Reading a Nanobody Interface on Ribonuclease VapC

The nanobody covered a patch of the bacterial ribonuclease VapC where loops meet helices, a surface of mostly nonpolar side chains and accessible backbone groups. Every structure and every effect on binding described here was computed rather than measured.

Target sequence: MTGVPAGLYLADTSAIARVRHEPVRAELTRLGKAGLLATCVVVDLEVLYSARTPAEYARTAALRAAGFVDLPPTPEIARRAREIQAMLARRSQHRAAGCPDILTAAIAEHYGAIVLHYDSDFDHIAAVSGLQTRWVVPRGSIS

Starting nanobody: DVQLQASGGGSVQAGGSLRLSCVASQNLSSNYVLGWYRQVPGSQRERVALIIRRHRNYAGSVEGRFTISRDNAKNSIYLQMNNLKPEDSAVYYCRAESDDDYWGQGTQVTVSS

The predicted pose of the binder on its target:
């Protein structure tokens, strides 16, 4: 079995939230050791929202900054996010993917990163864009 | 198949500067994430600087002191290292990563106090 395809992997909140599952943790660990994990402001804000104290927030932020390559937004990305939603609307699917998913997708597309996820919304986005996506573990293999 | 040749390492006093070079055997498309990593014996390689399309990413410990750049005409990636500190002493590896993952052979940087 071949290893991870090369490229940066923008780890969506849907994948990070499932780290309690050993196969998810194993995949994230493998990519992290290879230096291939990325994040963005959308995912950072979603993940850090769950911190229960200021100290937990600070520790988690520091660990993420050390372990993930940050992919910043740009005005071009903001324009692209609007275009992606418009293209979904032409298929009557603009409600199938929320704002965070579209922004994360637009960021990933801009940098040529693969979205690593456990959220079928990214399949809908990929159908109308150049987004590359990967289920962190096979769909349906965990809850 | 891409080969990467790193050079420019050496010994320097703290506060000094060095410029590392990495020459690729062929042109690398904009899809490659290009960068420099460093490793001290007994530790994992750590990211120093990356070029991701037009974006340049730096580890916090080197930001403001190091500058990564590329010269497409020379198939080269550079790391300008200013205000060097003893903790910057390491073997520096260049990397080009996309569908494939290529590493240079490394070049030693030694910073004495």
């Amino acid at each position: 079995m071949t290893g991870v395809p090369a490229g940066l992997y923008l780890a969506d909140t849907s994948a990070i939230a499932r780290v309690r599952h050993e196969p998810v943790r194993a995949e994230l660990t493998r990519l992290g050791k290879a230096g291939l994990l990325a994040t963005c402001v959308v995912v950072d804000l979603e993940v850090l929202y769950s911190a229960r104290t200021p100290a937990e927030y600070a520790r988690t932020a520091a660990l993420r900054a050390a372990g993930f390559v940050d992919l910043p937004p740009t005005p071009e990305i903001a324009r692209r996010a609007r275009e992606i939603q418009a293209m979904l609307a032409r298929r009557s699917q603009h409600r199938a993917a929320g704002c965070p998913d579209i922004l994360t997708a637009a960021i990933a597309e801009h940098y040529g990163a693969i979205v690593l996820h456990y959220d079928s919304d990214f399949d809908h986005i990929a159908a109308v864009s150049g987004l590359q996506t990967r289920w962190v573990v096979p769909r349906g293999s965990i809850s | 198949d891409v080969q990467l040749q790193a050079s420019g390492g050496g010994s320097v006093q703290a506060g000094g500067s060095l410029r590392l070079s990495c020459v690729a055997s062929q042109n690398l498309s904009s899809n490659y994430v290009l960068g420099w990593y460093r490793q001290v014996p007994g530790s994992q390689r750590e990211r120093v600087a990356l070029i991701i399309r037009r974006h340049r990413n730096y580890a916090g410990s080197v930001e403001g002191r190091f500058t990564i750049s590329r010269d497409n005409a020379k198939n080269s990636i550079y790391l300008q290292m200013n205000n060097l500190k003893p903790e910057d002493s390491a073997v520096y590896y260049c990397r080009a990563e996309s569908d494939d993952d290529y590493w240079g052979q490394g070049t030693q940087v030694t910073v004495s106090s």

Numbering runs sequentially along each chain, without an antibody scheme. On the target, the patch included the loop from Ala6 to Leu8, the helix end and loop from Ala34 to Leu36, the loop carrying Val69, Leu71 and Pro72, and the helical residues His110 and Tyr111. The nanobody met it with its three binding loops, CDR1, CDR2 and CDR3. Each candidate was compared with the current lead, initially the starting nanobody.

1. The first candidate changed the binder's aspartate 99 to glutamate in CDR3, where Asp99 only grazed target Ala6. This was predicted to diminish binding. No reliable bound arrangement emerged, and so faint an original contact does not explain why a longer acid fared worse.

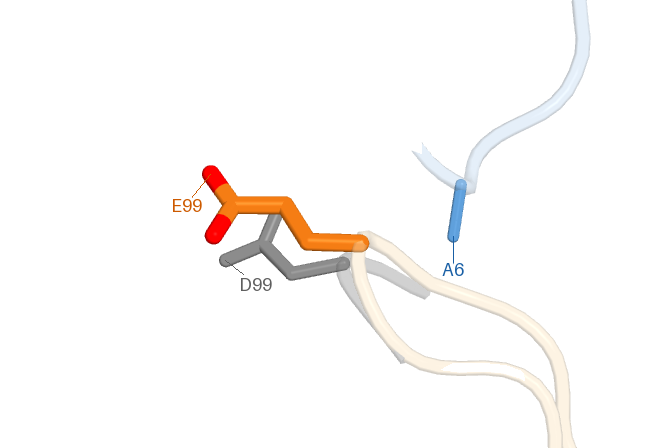
Aspartate 99 to glutamate near Ala6, overlaid on the earlier pose, with the old side chain gray, the new one orange and target residues blue. Each close-up shows one of several predicted models, with close polar atoms joined by dashes; the discussion ignores those that don't recur across predictions.

2. In CDR2, leucine 50, which rested against target Val69, was changed to glycine. Predicted binding diminished sharply. The model could not place this candidate with confidence, but glycine has no side chain, so a nonpolar contact was probably lost.

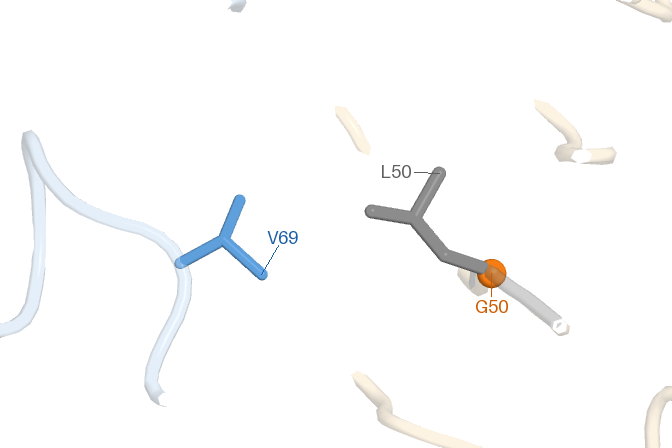
Leucine 50 to glycine beside target Val69, overlaid on the earlier pose.

3. Another candidate changed leucine 50 to arginine, again at the Val69 contact. It too was predicted to diminish binding greatly, and its placement was uncertain. Arginine offers bulk but ends in a charge, so the two results suggest that this site needs a compact nonpolar group.

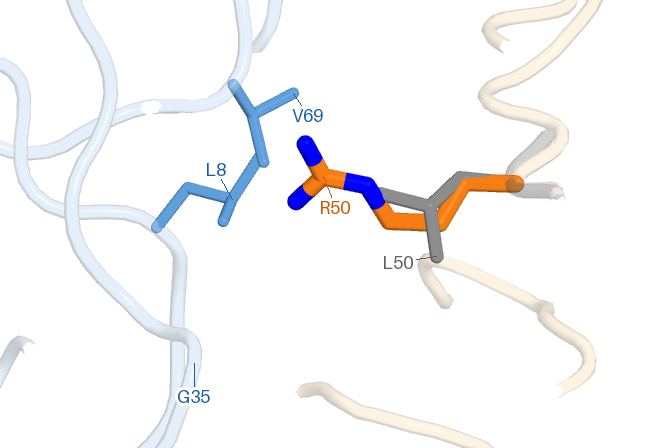
Leucine 50 to arginine among target Leu8, Gly35 and Val69, overlaid on the earlier pose.

4. Serine 98 in CDR3 formed a backbone-to-backbone hydrogen bond with target Gly7. Changing serine 98 to arginine was predicted to diminish binding severely. No dependable pose was found. Arginine has the same backbone groups, but its bulk may have been hard to fit while the loop lay this close to the target.

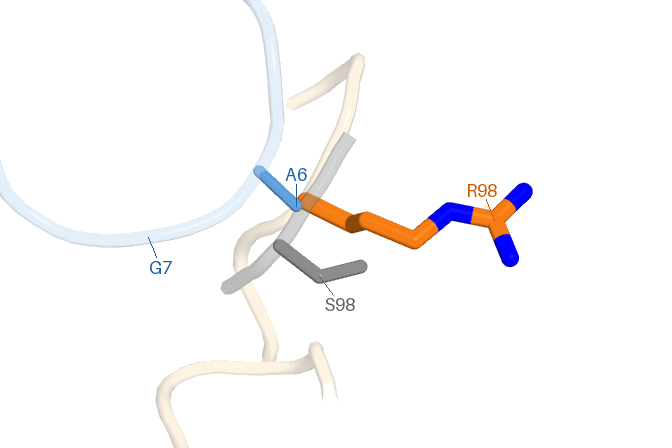
Serine 98 to arginine near target Ala6 and Gly7.

5. The next change, aspartate 99 to tryptophan, returned to the light contact with target Ala6. The prediction was for greatly diminished binding, with no settled pose. Both replacements here were larger than aspartate, which hints at limited room or a disturbed loop shape.

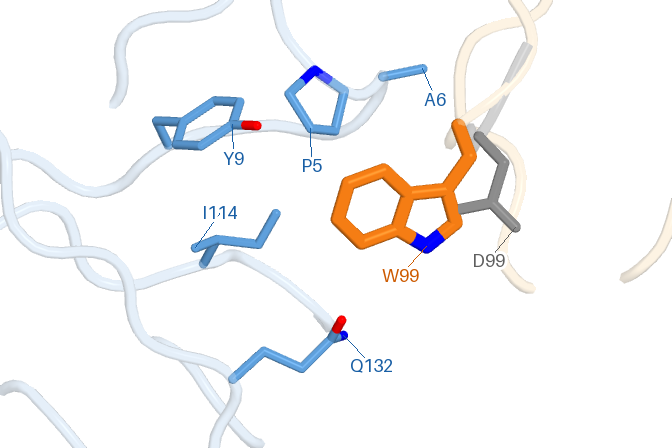
Aspartate 99 to tryptophan near target Pro5, Ala6, Tyr9, Ile114 and Gln132, overlaid on the earlier pose.

6. Aspartate 100 to glycine altered a CDR3 residue with no consistent target contact. It was predicted to boost binding, and this candidate became the current lead. Gly100 just brushed target Ala6, hardly enough to explain the gain. Removing a charge from a run of acidic residues, or making the backbone more flexible, may have helped the loop settle.

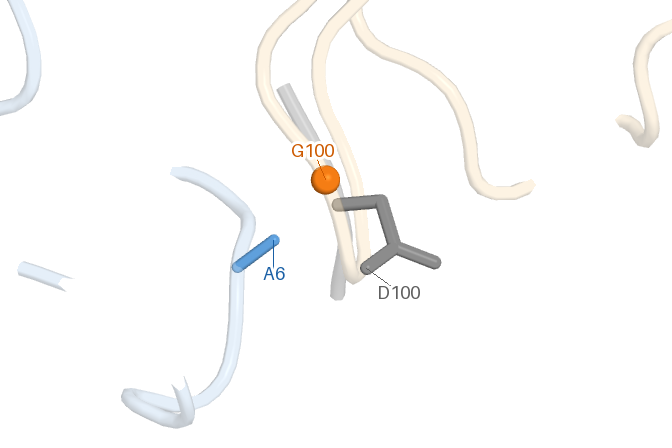
Aspartate 100 to glycine near target Ala6.

7. With Gly100 in place, arginine 53 was changed to serine. This CDR2 arginine hydrogen-bonded to the backbone of target His110 and lay against Tyr111. The candidate was predicted to diminish binding steeply. Its position on the target was unresolved, and serine is probably too short to supply either contact.

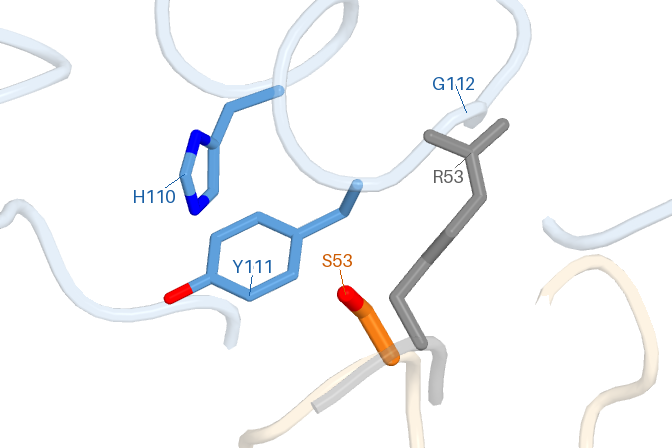
Arginine 53 to serine beside target His110, Tyr111 and Gly112.

8. Arginine 56, also in CDR2, had no lasting contact with the target and was changed to isoleucine. Predicted binding stayed about level, so the current lead was retained. Ile56 likewise stayed clear of the target, consistent with a position outside the interface. Elsewhere, the binder's Glu97 lost its packing against target Ala6, at no evident cost.

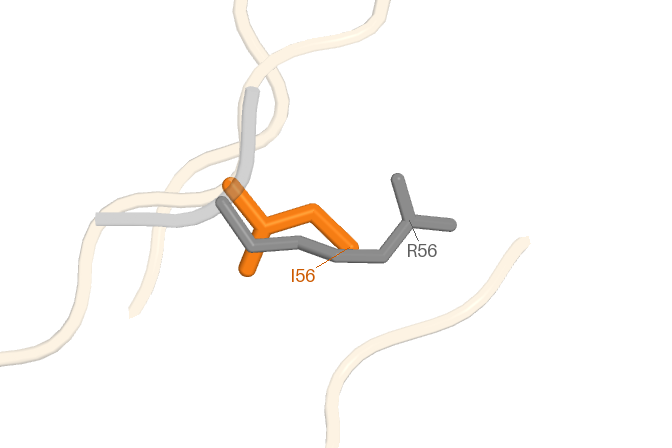
Arginine 56 to isoleucine, with no target residue close enough to draw.

9. In the current lead, the backbone of Ser98 hydrogen-bonded to that of target Ala6. Changing serine 98 to isoleucine was predicted to diminish binding markedly, and gave no trustworthy pose. Like arginine earlier, the larger side chain may have interfered with the close approach of the two backbones.

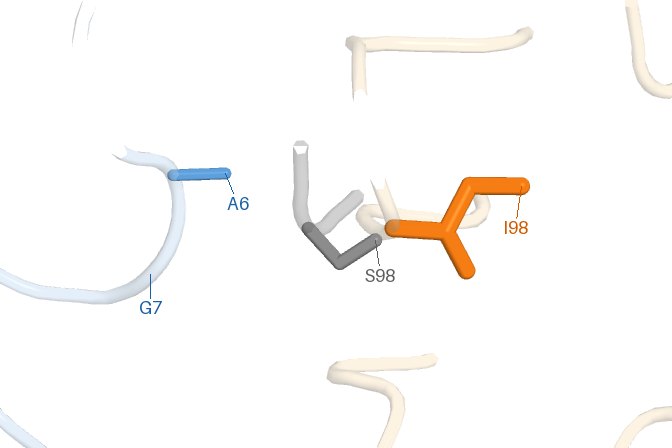
Serine 98 to isoleucine near target Ala6 and Gly7, overlaid on the earlier pose.

10. Glutamate 97 in CDR3 packed against target Ala6, Gly7 and Leu36 and hydrogen-bonded to the Gly7 backbone. The change of glutamate 97 to aspartate brought a large predicted drop in binding. The model found no convincing placement. Aspartate has less hydrocarbon to pack with and holds its charge nearer the backbone, probably a poor match for these nonpolar neighbors.

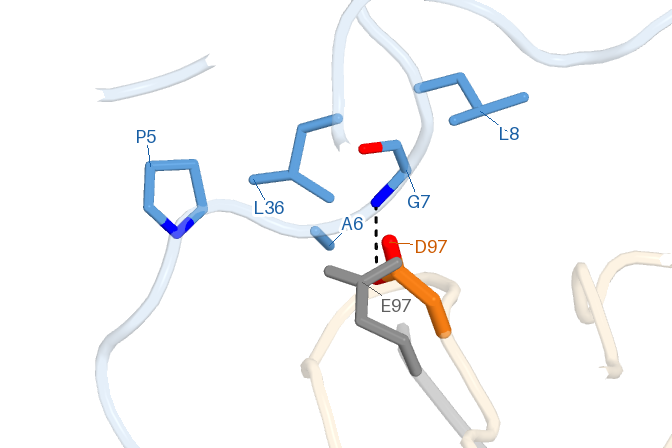
Glutamate 97 to aspartate among target Pro5, Ala6, Gly7, Leu8 and Leu36.

11. Arginine 53 to leucine put a nonpolar side chain at the contact with target His110 and Tyr111. Binding was predicted to diminish greatly, and the pose was uncertain. Leucine could in principle pack against a tyrosine, but its side chain cannot donate a hydrogen bond. Together with serine, it suggests that arginine's reach and polar tip are both useful here.

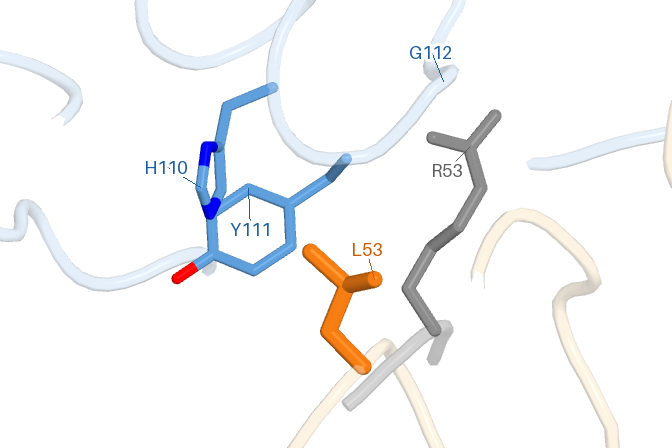
Arginine 53 to leucine beside target His110, Tyr111 and Gly112.

12. Glutamate 97 to isoleucine replaced the acid that lay against target Ala6, Gly7 and Leu36 and bonded to the Gly7 backbone. This was predicted to boost binding greatly, and the candidate, carrying Gly100 and Ile97, became the current lead. Ile97 kept the packing against those residues but gave up the hydrogen bond. Covering a nonpolar spot without partly burying a charge was probably worth more than that bond.

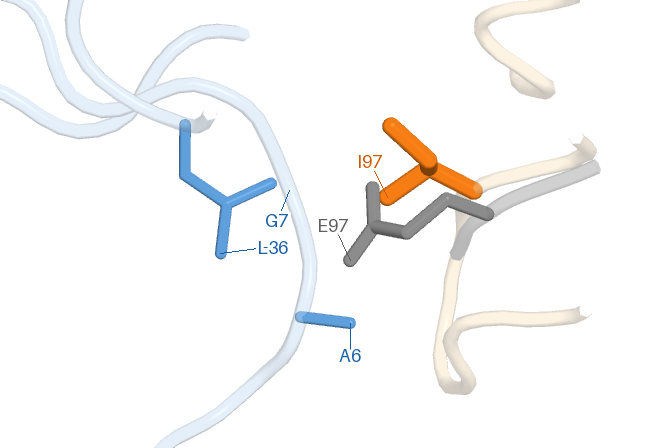
Glutamate 97 to isoleucine against target Ala6, Gly7 and Leu36.

13. Serine 98 to arginine was tried again in the new lead, where Ser98 only skimmed target Ala6 and Gly7. This time predicted binding was essentially unchanged, and the change was not kept. Arg98 touched the same residues just as lightly. With the backbone hydrogen bond already gone, the position apparently had more freedom, showing how a change can depend on its neighbors.

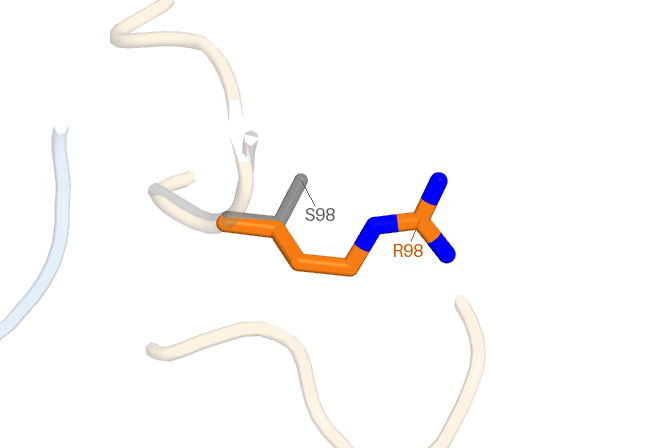
Serine 98 to arginine in the later lead, with no target residue close enough to draw.

14. Arginine 95 in CDR3, which hydrogen-bonded to the backbone of target Ala34, was changed to tryptophan. The model predicted strongly diminished binding and no secure pose. Arginine suits the free carbonyl groups often found at a helix end, and a rigid indole ring probably could not reproduce that bond or fit the same space.

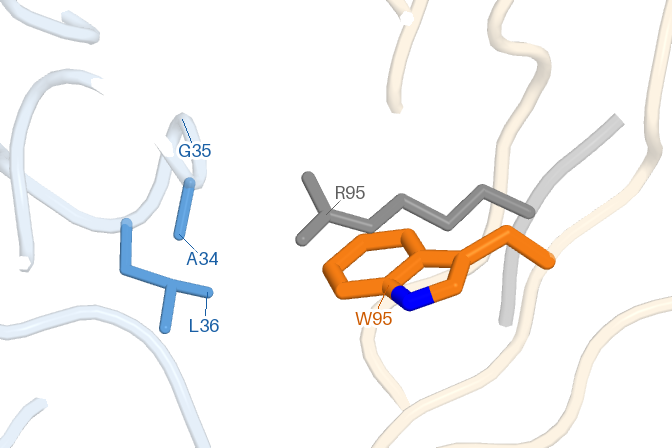
Arginine 95 to tryptophan near target Ala34, Gly35 and Leu36.

15. Isoleucine 52 in CDR2 nestled against target Leu8, Leu71 and Tyr111. Changing isoleucine 52 to valine left predicted binding about the same, and the current lead stood. Val52 kept those partners, suggesting that a smaller side chain with the same branching sufficed. Elsewhere, the binder's Arg47 gained a hydrogen bond to the backbone of target Ala65, while Ile97 lost its contact with target Leu36.

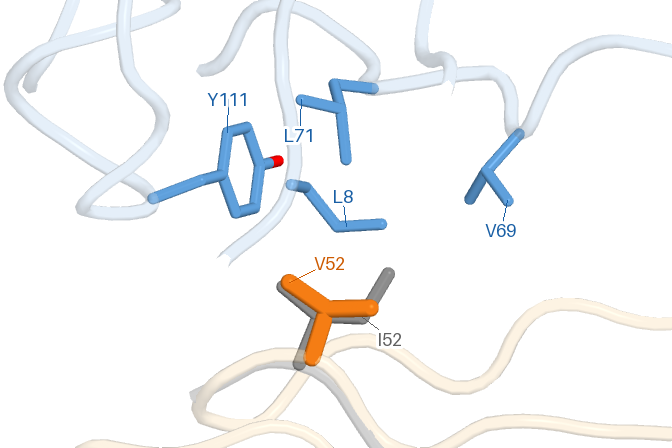
Isoleucine 52 to valine among target Leu8, Val69, Leu71 and Tyr111.

16. Isoleucine 52 to leucine moved the branch point of the side chain facing target Leu8, Leu71 and Tyr111. It was predicted to diminish binding and was set aside. Leu52 retained only the Leu8 contact. Isoleucine and valine both branch next to the backbone, so shape seems to have mattered more than size.

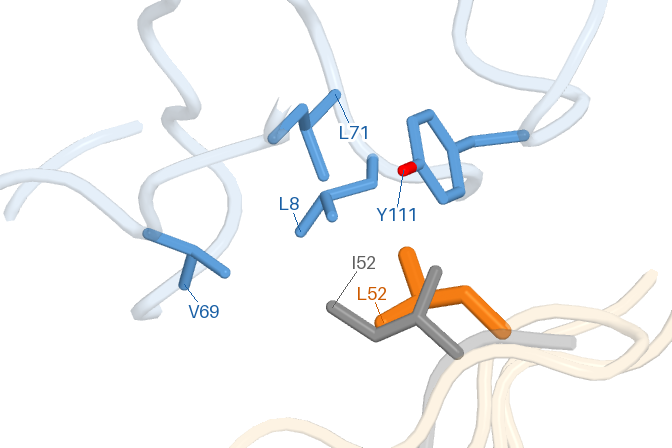
Isoleucine 52 to leucine among target Leu8, Val69, Leu71 and Tyr111.

The best design overall was candidate 12, which combined aspartate 100 to glycine with glutamate 97 to isoleucine. It was predicted to bind far better than the starting nanobody, with a confidently modelled interface.

Final nanobody: DVQLQASGGGSVQAGGSLRLSCVASQNLSSNYVLGWYRQVPGSQRERVALIIRRHRNYAGSVEGRFTISRDNAKNSIYLQMNNLKPEDSAVYYCRAISDGDYWGQGTQVTVSS

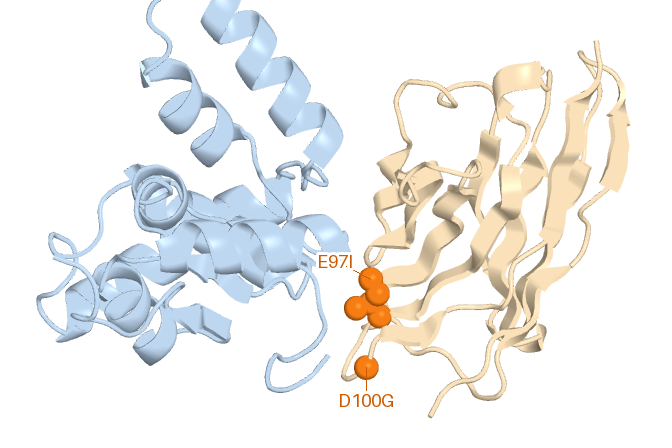
The final complex, with the target pale blue, the binder pale orange and the side chains that differ from the start as orange spheres.

On this face of VapC, the predictions favor well-fitted nonpolar side chains, supported by arginines that reach the target's backbone. The binder's nonpolar contacts are best made by isoleucine at 97 against Ala6, Gly7 and Leu36, leucine at 50 against Val69, and isoleucine or valine at 52 against Leu8, Leu71 and Tyr111. Binder Val33 on Leu8 and His55 on Pro72 and Tyr111 complete the packing, although neither was varied. The predictions also favor keeping Arg53 for the target's His110 backbone and Tyr111 ring, keeping Arg95 for its Ala34 backbone, and using glycine at binder position 100.

They weigh against an acid at binder position 97, glycine or arginine at 50, leucine at 52, and side chains larger than aspartate at 99. Bulk at 98 is disfavored while its backbone bonds to the target, whereas position 56, away from the interface, appears tolerant.